Q: The target is an HMA domain-containing protein from Bacillaceae, with this sequence: MMKAVLQIEPLGCAGCVKKIEDHLSQLNGVKSVNVFPQLGKVRMVFDQTKVNEERLEKTMSTLGFPVISIRN

The binder is a nanobody, numbered sequentially along its chain, and it starts as: QVQLQESGGGLVQAGGSLRLSCAKSGRTDGLLYMGWFRQAPGKEREFVAAIFPKRGRTNYADSVKGRFTILRDKGMNTAYLQMNSLEPEDTAVYYCAAAFKSEDSGGPRRFWGQGTQVTVSS

Co-folded model of the target and the binder:
Amino acid sequence: MMKAVLQIEPLGCAGCVKKIEDHLSQLNGVKSVNVFPQLGKVRMVFDQTKVNEERLEKTMSTLGFPVISIRN
Amino acid sequence: QVQLQESGGGLVQAGGSLRLSCAKSGRTDGLLYMGWFRQAPGKEREFVAAIFPKRGRTNYADSVKGRFTILRDKGMNTAYLQMNSLEPEDTAVYYCAAAFKSEDSGGPRRFWGQGTQVTVSS
Repeated sequence: MMKAVLQIEPLGCAGCVKKIEDHLSQLNGVKSVNVFPQLGKVRMVFDQTKVNEERLEKTMSTLGFPVISIRN
Repeated sequence: QVQLQESGGGLVQAGGSLRLSCAKSGRTDGLLYMGWFRQAPGKEREFVAAIFPKRGRTNYADSVKGRFTILRDKGMNTAYLQMNSLEPEDTAVYYCAAAFKSEDSGGPRRFWGQGTQVTVSS
């Protein structure tokens, strides 16, 4: 299992939080997703053999929230 | 404050090409990414492409990959979207976005342009 924090622009809407949580949680290998909207951070736990950071970044970009940085 | 000004939109036949430009002003440092989004009538705004200069990376929506190219001219503070092999479903208002580091202790800020219309006729 791997942990990562994705930095995005801070979020101002609850619908945005749920959209991110729902789409990321549906990815195979993602174990948990916690969104901190005022900070613009998305904390993730995932199985790195099933999903990688590039896949997470692409998913976020497609949702409209390009990932600025990732911390492990 | 950041200002983004799009240009290059217009009417083009299917299979044609257009190049969009987005000039930014107001800040010369702290840029985290520039990107393009689009919104067709009755649909939500969707991601098209982004370029991340510090990370040396570009990302594209699957629907435009291989047809669109995002470029940034370092000397002109301008991002470009080269759109080739245009299809009617590419018809939308295209918006430029740029994200910058906060100058105070707040998080990153994203700014939007006013949009430029692209219409692809069959």

Where do they meet?

A: The target offers a hydrophobic patch around P66 and I68, bordered by E9, E57 and K58. The binder's L32, Y33 and F52 rest on that patch. Its R55 and R57 form salt bridges with target E57, while its R110 pairs with target E9 and hydrogen-bonds to the backbone of target G64. All structures and outcomes here are computed, not measured.

Q: The first trial changes the binder's L to W at position 32, R to I at 55 and R to W at 57. What happens?

A: The predicted effect is negative, and no reliable binding pose emerges. Both salt bridges to target E57 become impossible, and a bulky ring replaces the leucine against target I68. Either could contribute.

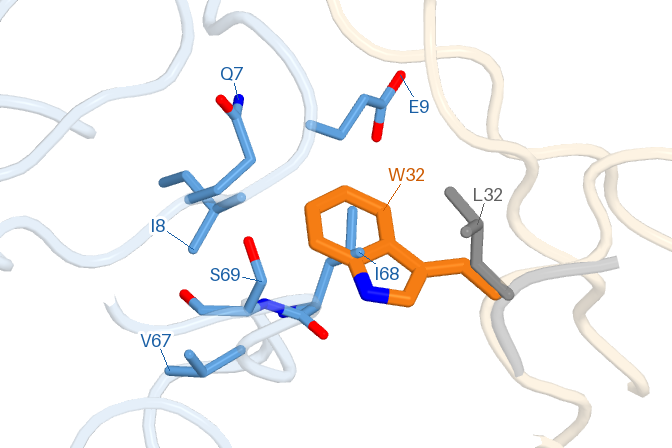
L32W overlaid on the earlier pose near target E9 and I68, with the old side chain gray, the new one orange and target residues blue. Throughout, dashed lines are the polar contacts of just the one model drawn; the text goes by what most predictions agree on, which may be fewer bonds.

Q: What about L to Y at 32, F to I at 52 and G to L at 107?

A: Computed binding goes up, making this the current lead. In CDR1, Y32 reaches target E9 and P10 as well as I68, and its neighbor Y33 gains a hydrogen bond to E9. In CDR2, residue 52 trades target P66 for I68, while L107 in CDR3 makes no lasting contact. No single mutation can take the credit.

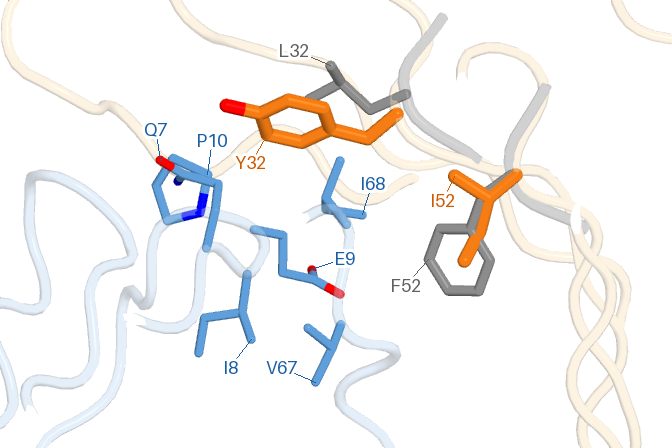
L32Y and F52I near target E9, P10 and I68, with the old binder overlaid on the new pose.

Q: And Y to K at 32, R to P at 55 and N to I at 59?

A: Predicted affinity falls sharply, with no dependable pose. The ring lying against target P10 and I68 is gone. Binder residues 55 and 59 had little contact to lose, though proline may distort CDR2.

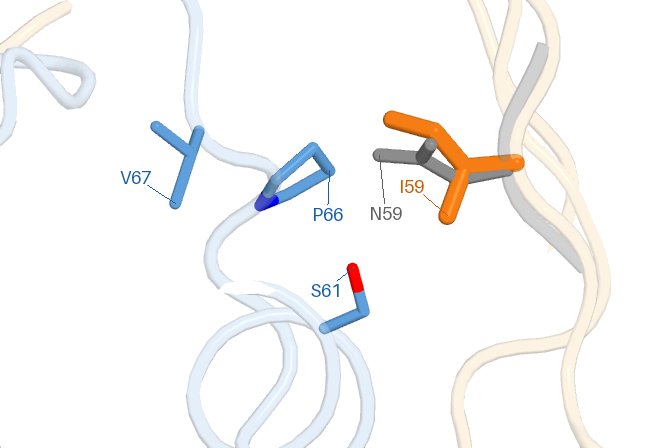
N59I overlaid on the earlier pose beside target S61, P66 and V67.

Q: What does Y to K at 33 do alone?

A: The variant is predicted to bind far more weakly, and its placement is uncertain. Y33 hydrogen-bonds to target E9 and covers P66. Lysine could in principle pair with the glutamate, but probably cannot replace a flat ring against proline.

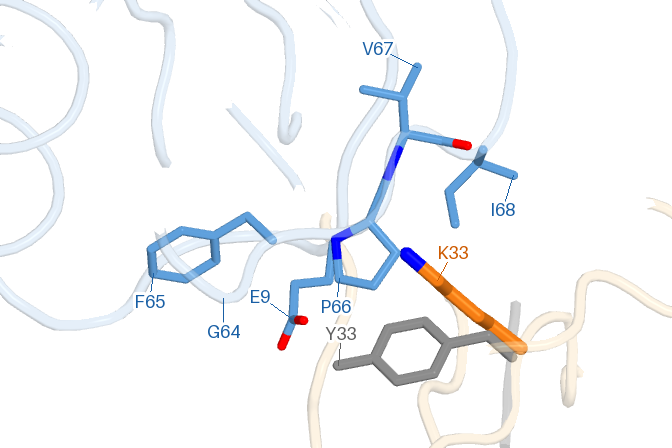
Y33K overlaid on the earlier pose near target E9 and P66.

Q: How about Y to V at 32, Y to R at 33 and P to N at 108?

A: This is computed to be strongly unfavorable, leaving no trustworthy pose. P108 only grazed the target, but the tyrosines covered target P10, P66 and I68. Losing those rings is a plausible cause.

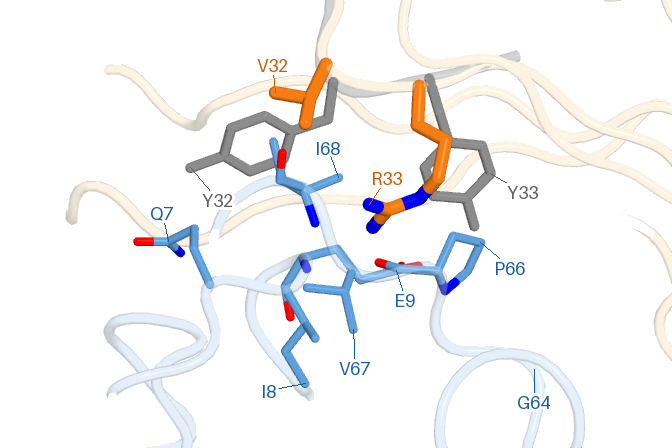
Y32V and Y33R overlaid on the earlier pose near target E9, P66 and I68.

Q: Next come Y to M at 33, R to W at 55 and R to M at 110.

A: Computed binding goes down steeply, and the complex cannot be placed reliably. Methionines can supply neither Y33's hydrogen bond nor R110's salt bridge, so target E9 loses both polar partners.

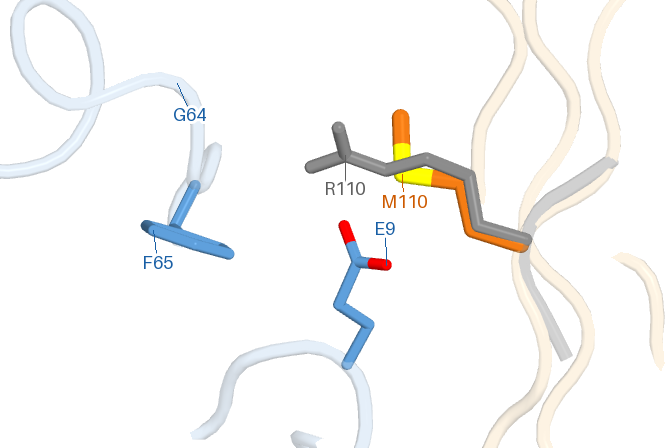
R110M overlaid on the earlier pose near target E9 and G64.

Q: What if Y to M at 33 comes with G to D at 106 and L to W at 107?

A: The predicted effect is strongly negative, again without a credible pose. The two CDR3 residues had little target contact, so suspicion falls on losing Y33, though altered loop shape could also matter.

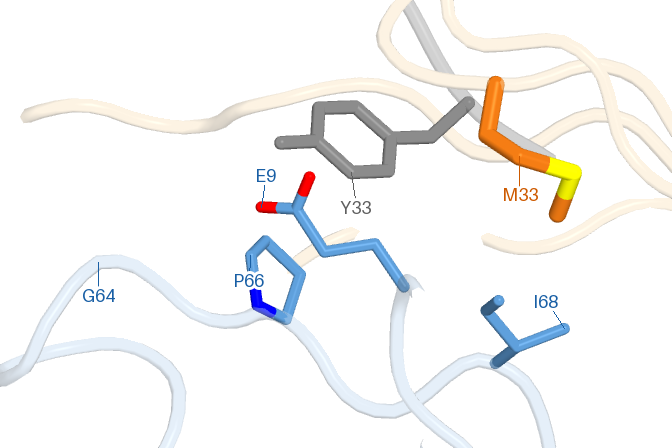
Y33M near target E9, P66 and I68.

Q: And Y to F at 33, G to L at 106 and P to M at 108?

A: Predicted affinity falls, and the pose shifts. F33 still covers target P66 but lacks the hydroxyl that bonded to E9. M108 gains contact with target E9, P10 and I68, while L106 finds no steady partner. This suggests that the ring helps hold the pose and the hydroxyl adds to it, although neither role is isolated.

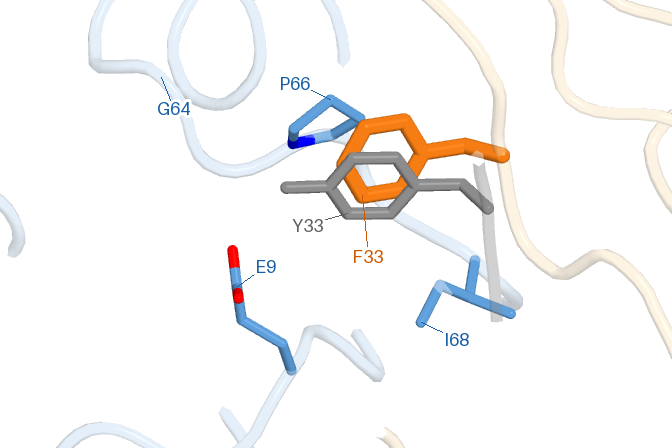
Y33F near target E9 and P66.

Q: What follows from Y to S at 32, A to V at 50 and R to K at 55?

A: This design is predicted to bind more tightly and becomes the current lead. S32 keeps only the contact with target I68, V50 sits on target P66 as alanine did, and K55 has no regular partner. The pose shifts, bringing binder L107 against target P10 and binder R57 against target E57. A ring at 32 thus seems dispensable.

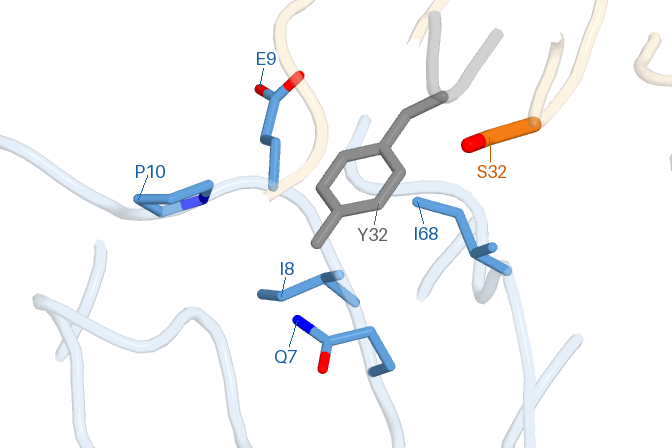
Y32S near target E9, P10 and I68.

Q: What about V to A at 50 alone?

A: Computed binding goes down. Both residues touch target P66, but valine's two extra methyl groups probably fill the space better. Binder F47 regains contact with P66 without making up the difference.

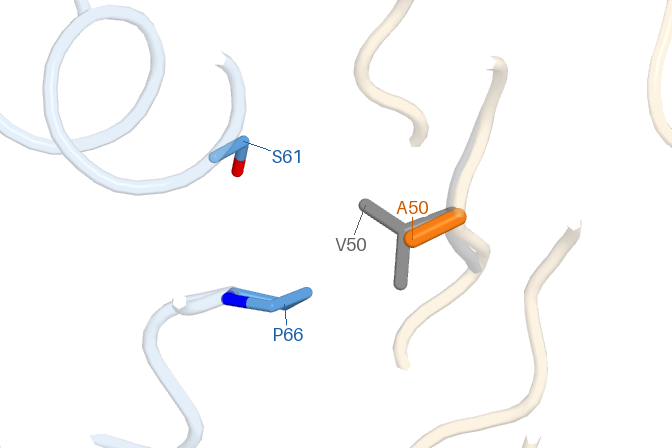
V50A beside target S61 and P66.

Q: Then V to P at 50, R to L at 57 and R to W at 110?

A: Predicted affinity falls a long way, with no reliable pose. The arginines' salt bridges to target E57 and E9 cannot survive hydrophobic replacements, and proline may disturb the binder's strand at 50.

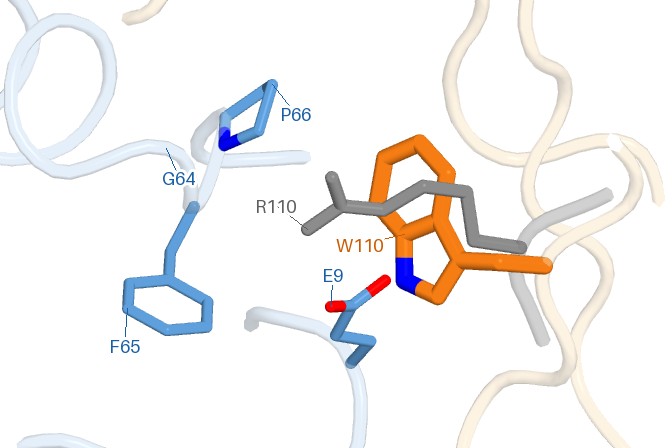
R110W overlaid on the earlier pose near target E9, G64 and P66.

Q: And V to F at 50?

A: The mutation is computed to be highly unfavorable. The ring keeps target P66 and also reaches S61, while binder P108 trades target Q7 for P10. Crowding is a likely explanation: this space seems to suit something larger than alanine but smaller than phenylalanine.

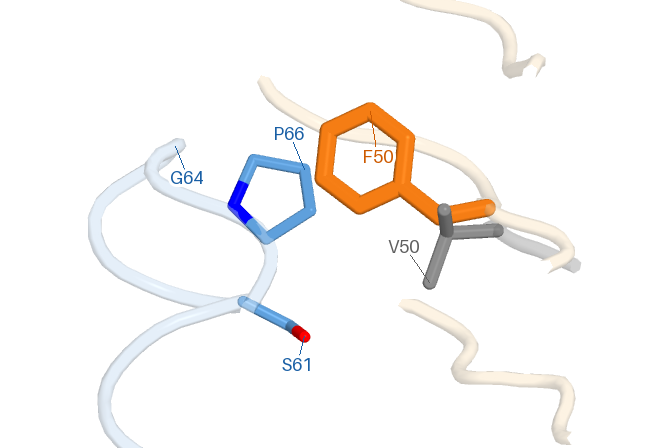
V50F beside target S61, G64 and P66.

Q: How do I to S at 52, L to I at 107 and P to N at 108 fare?

A: The predicted effect is heavily negative, and the pose is unresolved. I52 only brushed the target, but L107 lay against target P10 and L39, and P108 against Q7, E9 and I68. Different branching and the loss of proline's rigidity may spoil that CDR3 fit.

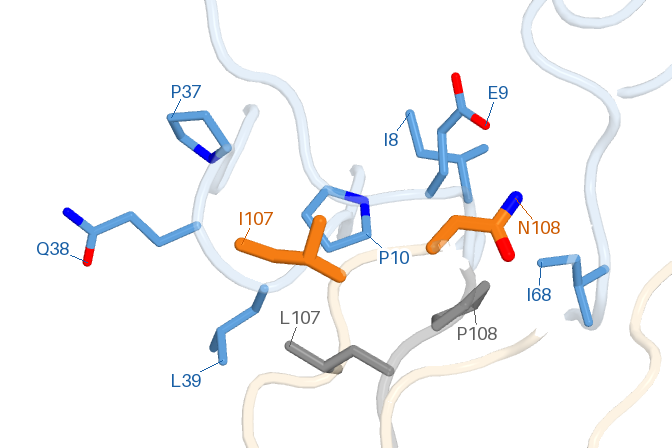
P108N and L107I overlaid on the earlier pose near target E9, P10, L39 and I68.

Q: What does K to R at 55 do?

A: Predicted affinity rises, giving a new current lead. Where lysine had no steady contact, arginine forms a salt bridge with target E57 and lies against I68 and I70. Binder R57 adds a salt bridge to target E54, and binder N59 a hydrogen bond to target S61. The charge is unchanged, so arginine's reach and flat guanidinium group probably matter.

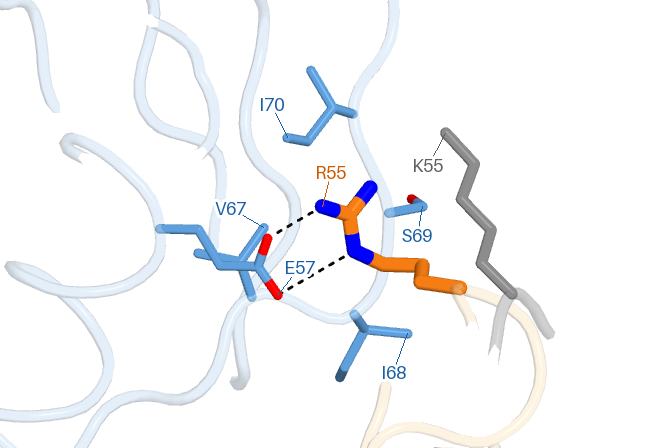
K55R near target E57, I68 and I70.

Q: What about I to F at 52, R to K at 55 and P to L at 108?

A: Computed binding goes down greatly, with no convincing pose. This undoes the arginine gain, replaces the proline against target Q7, E9 and I68, and adds bulk at 52. Lysine alone allowed a pose, so the other mutations probably contribute.

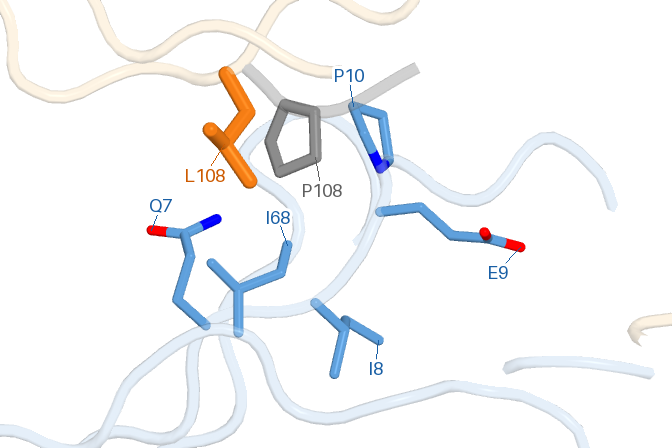
P108L near target Q7, E9 and I68.

Q: And T to P at 58?

A: The variant is predicted to bind more weakly. Neither residue makes steady target contact, but neighboring N59 stops packing against target S61. Proline may act indirectly by constraining the CDR2 backbone.

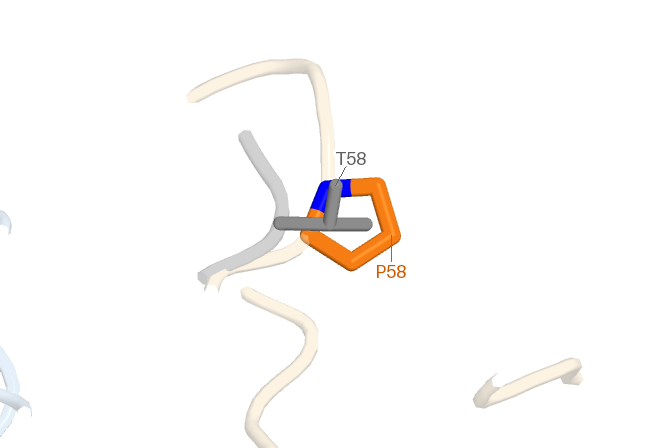
T58P, with no target residue close enough to be drawn.

Q: How about S to L at 32, V to N at 50 and R to N at 110?

A: The combination is computed to be very unfavorable and yields no reliable pose. Asparagine brings a polar group to target P66 and, at 110, cannot form the salt bridge to target E9. Leucine at 32 touched target I68 in the starting design, making it a less obvious suspect.

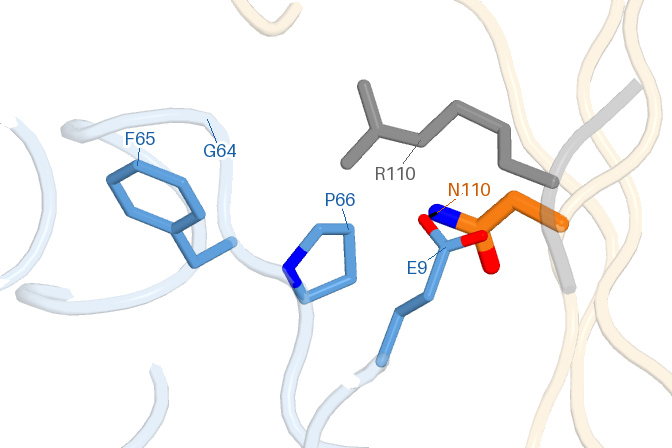
R110N near target E9 and G64.

Q: Which design is best overall?

A: The lead obtained with K to R at 55, predicted to bind far more tightly than the start, with a confidently modelled interface. It carries L to S at 32, A to V at 50, F to I at 52 and G to L at 107: QVQLQESGGGLVQAGGSLRLSCAKSGRTDGLSYMGWFRQAPGKEREFVAVIIPKRGRTNYADSVKGRFTILRDKGMNTAYLQMNSLEPEDTAVYYCAAAFKSEDSGLPRRFWGQGTQVTVSS

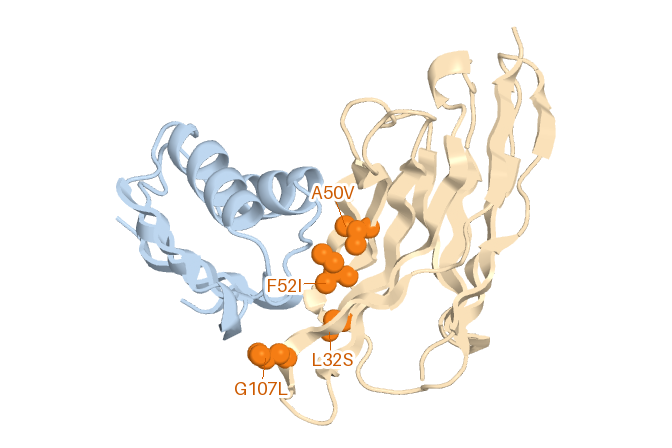
The final complex, with the target pale blue, the binder pale orange and side chains that differ from the start as orange spheres.

Q: What does this target want from a binder?

A: The predictions favor a fitted hydrophobic center with polar partners around it. Tyrosine at binder position 33 covers target P66 and I68 while bonding to E9, and valine at 50 suits P66. Arginines at 55 and 57 meet the acidic helix carrying target E54 and E57, and arginine at 110 engages target E9 and G64. Leucine at 107 and proline at 108 cover the surface around target P10 and I68, although their support, like that for R57 and R110, comes from contacts and combined mutations.

The predictions argue against lysine at 33 or 55, alanine or phenylalanine at 50, proline at 58, and combinations that strip target E9 or E57 of their partners.